# Nanobody design against a Flavihumibacter outer membrane beta-barrel protein

The target is an outer membrane protein beta-barrel domain-containing protein from Flavihumibacter.

Target sequence: MKKLLMLAGALCSCVALHAQTNFTRNAVYLEAGGNGLFGALNYEYQFSHKPGFGIRAGLGFYAEYGVHPTIPVAINYLVPLKNELQFLEAGLGLTPTLEFNRQSKDVITVDLVSYIVPSFGFRKHTRNNYMWRINFSPILNADPFLPWIGFSYGKRF

Starting nanobody (VHH), numbered sequentially: QVQLQESGGGLVQPGGSLRLSCAASGLTFFGYLIGWFRQAPGKEREFVAMIKSFRGGADYADSVKGRFTISRDNGKNTVYLQMDSLKPEDTAVYYCAAINPGYSYYDDPDAYESWGQGTQVTVSS

Folding the sequences together gives this model.
Amino acid sequence: MKKLLMLAGALCSCVALHAQTNFTRNAVYLEAGGNGLFGALNYEYQFSHKPGFGIRAGLGFYAEYGVHPTIPVAINYLVPLKNELQFLEAGLGLTPTLEFNRQSKDVITVDLVSYIVPSFGFRKHTRNNYMWRINFSPILNADPFLPWIGFSYGKRF
Amino acid sequence: QVQLQESGGGLVQPGGSLRLSCAASGLTFFGYLIGWFRQAPGKEREFVAMIKSFRGGADYADSVKGRFTISRDNGKNTVYLQMDSLKPEDTAVYYCAAINPGYSYYDDPDAYESWGQGTQVTVSS
Repeated sequence: MKKLLMLAGALCSCVALHAQTNFTRNAVYLEAGGNGLFGALNYEYQFSHKPGFGIRAGLGFYAEYGVHPTIPVAINYLVPLKNELQFLEAGLGLTPTLEFNRQSKDVITVDLVSYIVPSFGFRKHTRNNYMWRINFSPILNADPFLPWIGFSYGKRF
Repeated sequence: QVQLQESGGGLVQPGGSLRLSCAASGLTFFGYLIGWFRQAPGKEREFVAMIKSFRGGADYADSVKGRFTISRDNGKNTVYLQMDSLKPEDTAVYYCAAINPGYSYYDDPDAYESWGQGTQVTVSS
């Protein structure tokens, strides 16, 4: 009788510990580089309580002959490694950008250019729901082609 | 602050080709628009071509479209102007220049804050 109660108590404790490690699905993070180009503030939502597919959208910019706002969007996939706190991340992003060109005093044009930004990298979650990412995120349709990288830091919830 | 140095000028026959180079150095290279201008004797300095540093987009004066090509090598911090099918009318001193990424018009030479010393291009028989 006592041995069964101790085993049941141990099993309940293990179940409670696993329940406390449920995957949080929301994140907000800042990114330097990456698919926001120079910098961005992103919101990400993971579709499941397990690491897997997610979606990200943000507000970013780059600066060259003025400041050009970007709206990075992406889908991603998280492959858990160790402790489900470390991941490989793959993603495919689109980055609509408003580009302002000032040819002359009387001619200012606004172009909408969308960049295609796949990404591959490493992502870490902490036990207190902070996160960081480092990724290789080439900009496929830059002219010239642009190998690019990103670094992110933020909070999950 | 960007410092610029041109090279590649010279004498060439009509229909020939030259490639001008503009080496850029300084604390900030990103975010500058690099342009080429030319000045023939007795004429005002006129816009030839420009290129952005990040995206690499380019624009050309109508008189040189289809004959001149601007390009950039970010690894060497150098902008090139490939001039093909040269005409005697292309004879001028060619300057490269940089705009700070501020509020300026790129076909106006007064908007450029850094200039090279110029390189002579002469097209004659």

All structures and binding effects described here were computed, not measured.

## Trial 1: R55E/G56R

The CDR2 swaps R55E/G56R were predicted to impair binding. Binder R55 had formed a salt bridge with target E99 and rested against Y115, while it and G56 made backbone hydrogen bonds to target D143. The variant could not be placed reliably. Charge repulsion or the loss of a flexible glycine may have contributed, but the starting design remained the reference either way.

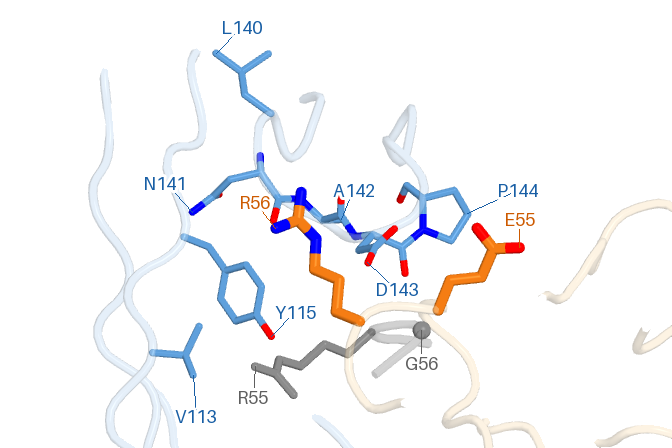
R55E/G56R laid onto the earlier pose near target Y115 and D143, with old side chains gray, new ones orange and target residues blue. Throughout, dashed lines are the polar contacts of just the one model drawn; the discussion ignores those that don't recur across predictions.

## Trial 2: K52Q/D59S

With K52Q/D59S in CDR2, predicted affinity was essentially unchanged. Binder Q52 kept the lysine's contact with target E64 but lost its hydrogen bond to N101. Position 59 only grazed the target before and after, and binder P101 gained contact with E64. Neither swap was kept.

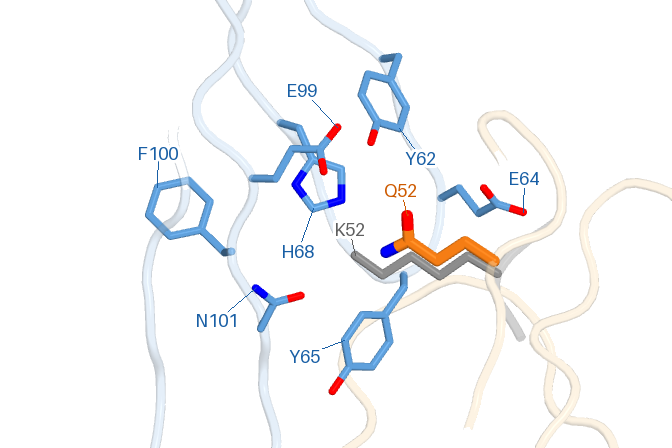
K52Q near target Y62, E64 and N101.

## Trial 3: R55T

R55T was predicted to improve binding and became the reference. The threonine gave up the salt bridge to target E99, but kept the backbone bond to D143 and lay against Y62 as well as Y115. In CDR3, binder Y106 and D107 gained contacts with target N101 and Q103. A compact side chain apparently suited these strand tyrosines better than a long, charged one.

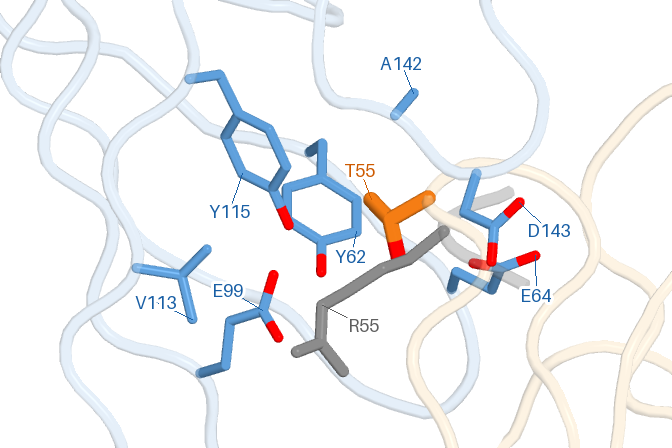
R55T beside target Y62, E99, Y115 and D143.

## Trial 4: S104F

S104F in CDR3 left predicted binding about the same and was not retained. A backbone-mediated hydrogen bond to target Y65 gave way to contact between the new ring and target R102, and binder N74 lost touch with target P144. The gains and losses may have cancelled.

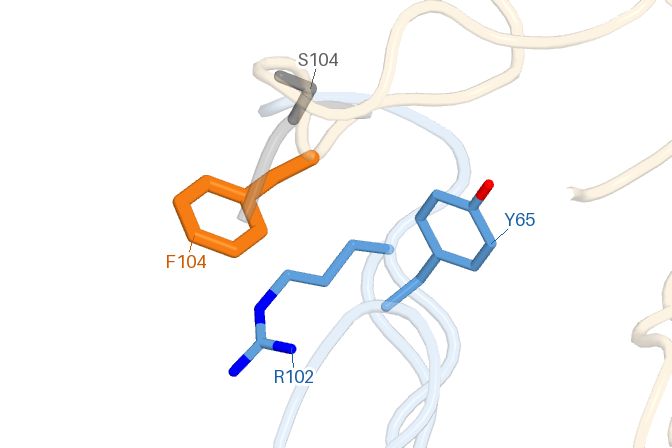
S104F near target Y65 and R102.

## Trial 5: S53P/F54I

Predicted binding was weaker with the CDR2 pair S53P/F54I, so both were dropped. Binder F54 had occupied a hydrophobic patch formed by target L37, F38, Y62, I139, L146 and W148. Within that patch, isoleucine reached only F38 and W148. Proline at 53 leaned against target E64 and Y65 but lost the serine's hydrogen bonds to E64. Either change could have been responsible.

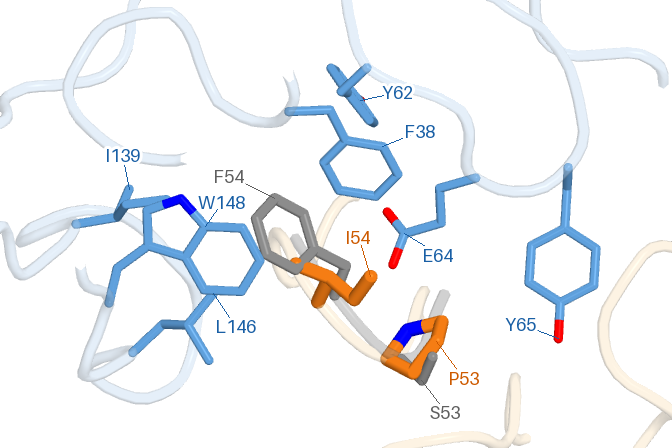
S53P/F54I with target F38, E64, Y65 and W148.

## Trial 6: F54N

F54N produced a large predicted loss and was discarded. No dependable binding pose emerged, so the asparagine's contacts were unknown. A small polar amide was probably a poor substitute for the phenyl ring among target F38, L146 and W148.

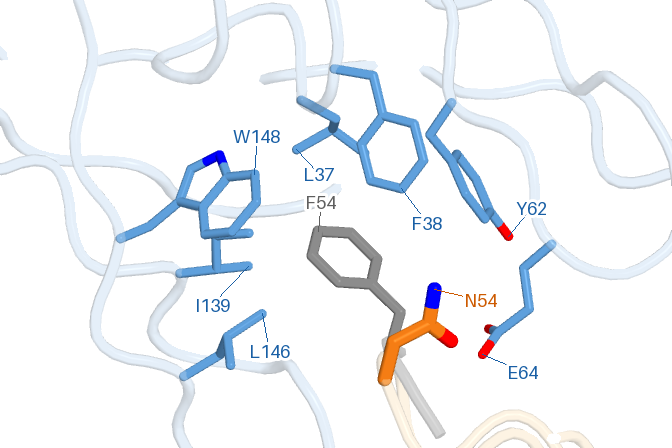
F54N laid onto the earlier pose among target F38, Y62, L146 and W148.

## Trial 7: L33A

The CDR1 swap L33A made no clear difference to predicted affinity and was set aside. Alanine still touched target Y65, as leucine had, and binder M50 now met that ring too. The methionine may have compensated for the missing bulk.

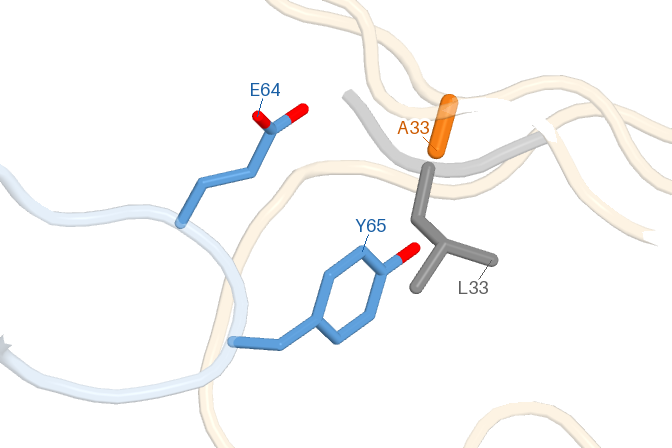
L33A next to target E64 and Y65.

## Trial 8: F54Y

Predicted affinity was lower with F54Y, and the reference kept its phenylalanine. The model settled on no convincing arrangement for the variant. Tyrosine adds only a hydroxyl, which suggests that the patch around target F38 and W148 lacked either room or a partner for a polar tip.

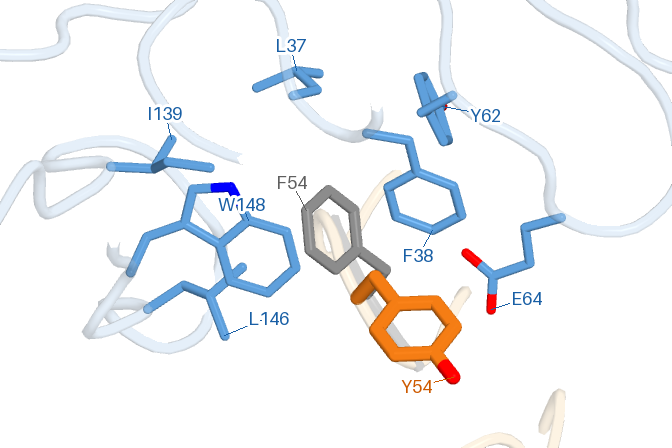
F54Y among target L37, F38, I139, L146 and W148.

## Trial 9: D107E

D107E in CDR3 had little effect on predicted binding and was not adopted. Glutamate kept the backbone bond and contact with target Q103 but no longer touched target S104. The shared main-chain bond seemed to matter more than the length of the acid.

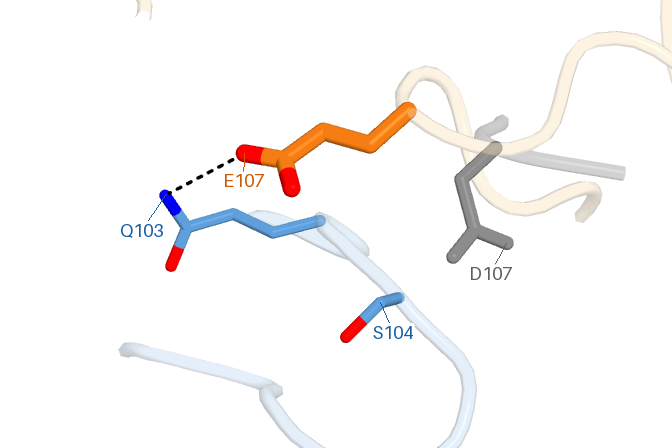
D107E beside target Q103 and S104.

## Trial 10: L33A/D107G

L33A/D107G gave a predicted gain, and both swaps entered the reference. Glycine shed the aspartate's packing against target Q103 and S104 but preserved the backbone bond to Q103, which binder D59 now contacted too. Around target Y65, binder A33 and I99 gained hydrogen bonds involving the backbone, and M50 added contact.

Since L33A alone had been neutral, the benefit probably required the glycine, either by itself or together with the alanine. Smaller side chains may have let the binder sit closer.

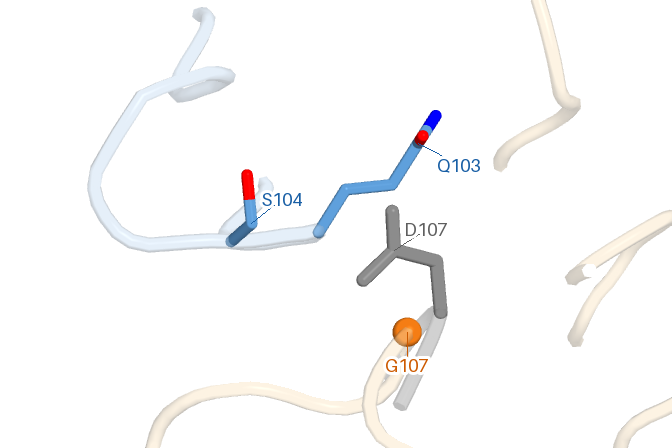
D107G beside target Q103 and S104.

## Trial 11: F54L

Predicted binding held steady with F54L, which was not carried forward. Leucine retained target F38, L146 and W148 and the backbone bond to E64, while losing L37, Y62 and I139. Given the losses with asparagine and tyrosine, nonpolar character seemed more important than aromaticity. Shape might also matter, although isoleucine had been tried only alongside S53P.

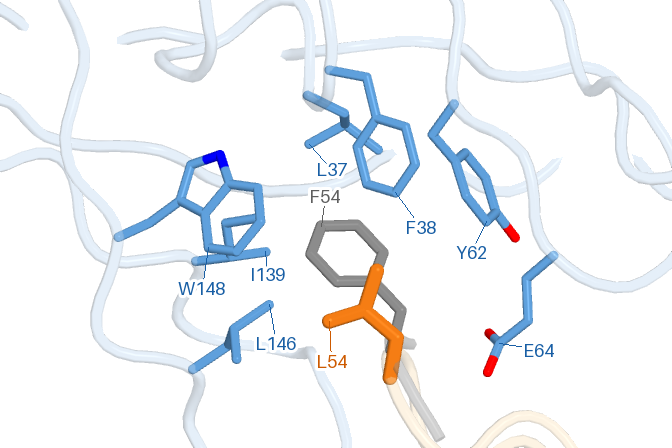
F54L among target F38, Y62, L146 and W148.

## Trial 12: S53L

With S53L, predicted binding was stronger, making this the new reference. Leucine kept the backbone bond to target E64 but lost the serine's side-chain bond, and binder I99 lost its bond to target Y65. These contacts did not explain the gain, though they showed that the serine hydroxyl was dispensable in the model.

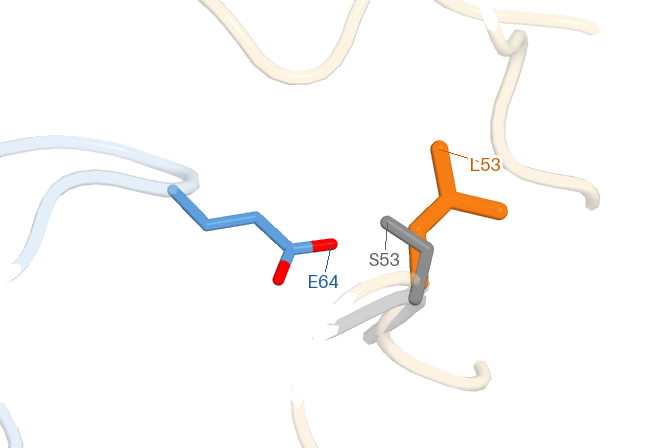
S53L next to target E64.

## Trial 13: G102L/S104F

The CDR3 pair G102L/S104F was predicted to improve binding and joined the reference. Binder position 102 had no consistent target contact before or after. F104 settled against target G66, which the serine had only brushed, and binder T55 gained a backbone bond to target E64.

S104F had been neutral in an earlier background, so neither swap could take sole credit. One possibility is that replacing glycine restrained the loop and helped position the ring.

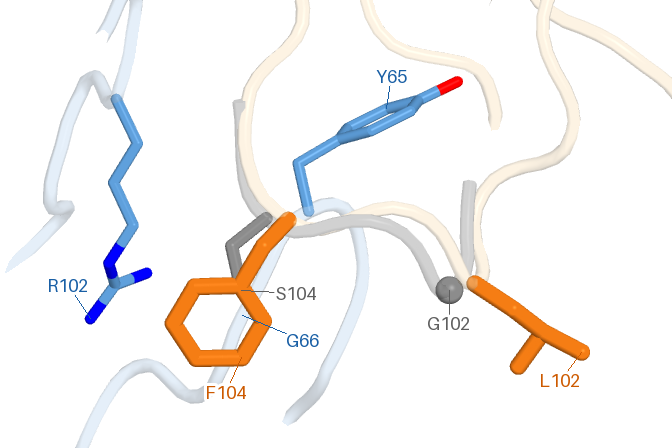
G102L/S104F near target Y65, G66 and R102.

## Trial 14: D59T/G107V

Predicted affinity was far lower with D59T/G107V, and both were rejected. Binder T59 lost the aspartate's contact with target N101 and its hydrogen bond to Q103. V107 touched Q103 but lacked the glycine's backbone bond. Binder F47, Y60 and Y105 also lost their hold on Q103, and a new salt bridge from binder K52 to target E99 did not make up for it.

Glycine, aspartate and glutamate at 107 had all allowed the backbone bond, so valine's branching near the main chain may have interfered. The swaps were not tested separately.

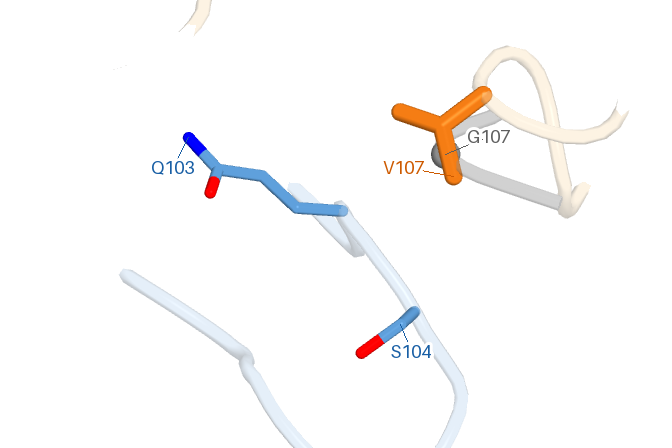
G107V beside target Q103 and S104.

## Trial 15: D59L

D59L left predicted affinity roughly level, and the reference stayed as it was. Leucine kept contact with target N101 but lost Q103. Binder Y60 lost its bond to Q103, and Y106 lost one to the backbone of target R102. Binder K52 traded its bond with target N101 for a hydrogen bond to Y62 and a salt bridge to E99.

The aspartate therefore appeared replaceable, which pointed toward valine as the larger problem in trial 14 without proving it.

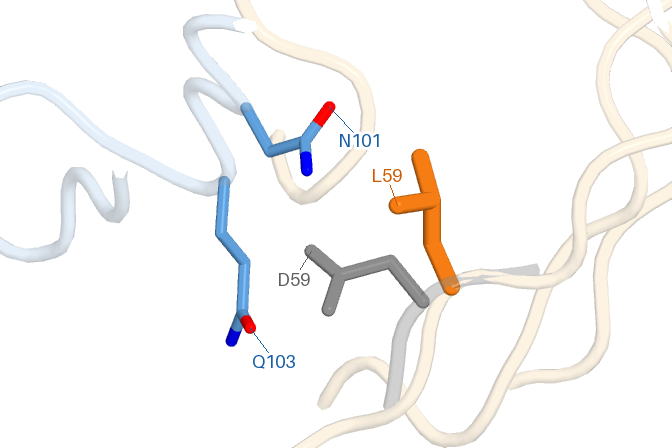
D59L near target N101 and Q103.

## The final design and what the target favors

The best design came from trial 13 and carried L33A/S53L/R55T/G102L/S104F/D107G. Its predicted binding was much stronger than the starting nanobody's, although the modelled interface was only moderately certain.

Final sequence: QVQLQESGGGLVQPGGSLRLSCAASGLTFFGYAIGWFRQAPGKEREFVAMIKLFTGGADYADSVKGRFTISRDNGKNTVYLQMDSLKPEDTAVYYCAAINPLYFYYGDPDAYESWGQGTQVTVSS

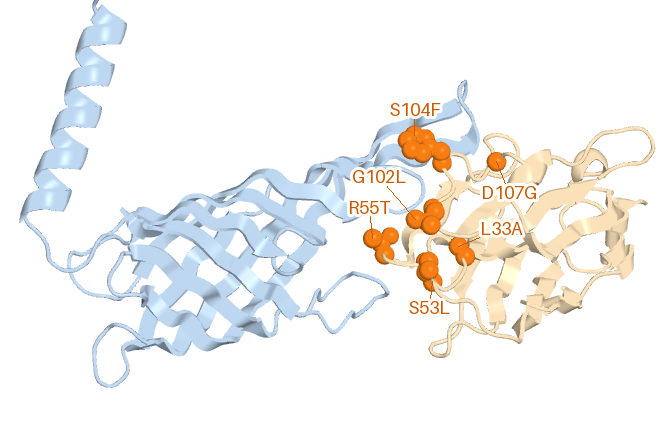
The final complex, with the target pale blue, the binder pale orange and side chains that differ from the start as orange spheres.

The predictions favored a nonpolar side chain, phenylalanine or leucine, at binder position 54 against target F38, L146 and W148. Beside it, they preferred leucine to serine at 53 and a compact threonine to arginine at 55, next to target Y62 and Y115. The backbone of this CDR2 stretch bonded to target E64 and D143, and framework R72 and K76 formed salt bridges with D143, though those two were never varied.

Target Y65 was surrounded by binder A33, M50, K52, I99, P101 and Y106, with a small residue sufficient at 33. Binder Y106 and G107 paired backbone to backbone with the target strand at R102 and Q103, supported by the aromatic F47 and Y105. Glycine at 107 was favored together with A33, and phenylalanine at 104 together with L102.

The predictions argued against polar groups at 54 and against the pairs R55E/G56R, S53P/F54I and D59T/G107V. Overall, they favored covering the hydrophobic patch and preserving the backbone bonds to E64 and Q103 over retaining a salt bridge to target E99.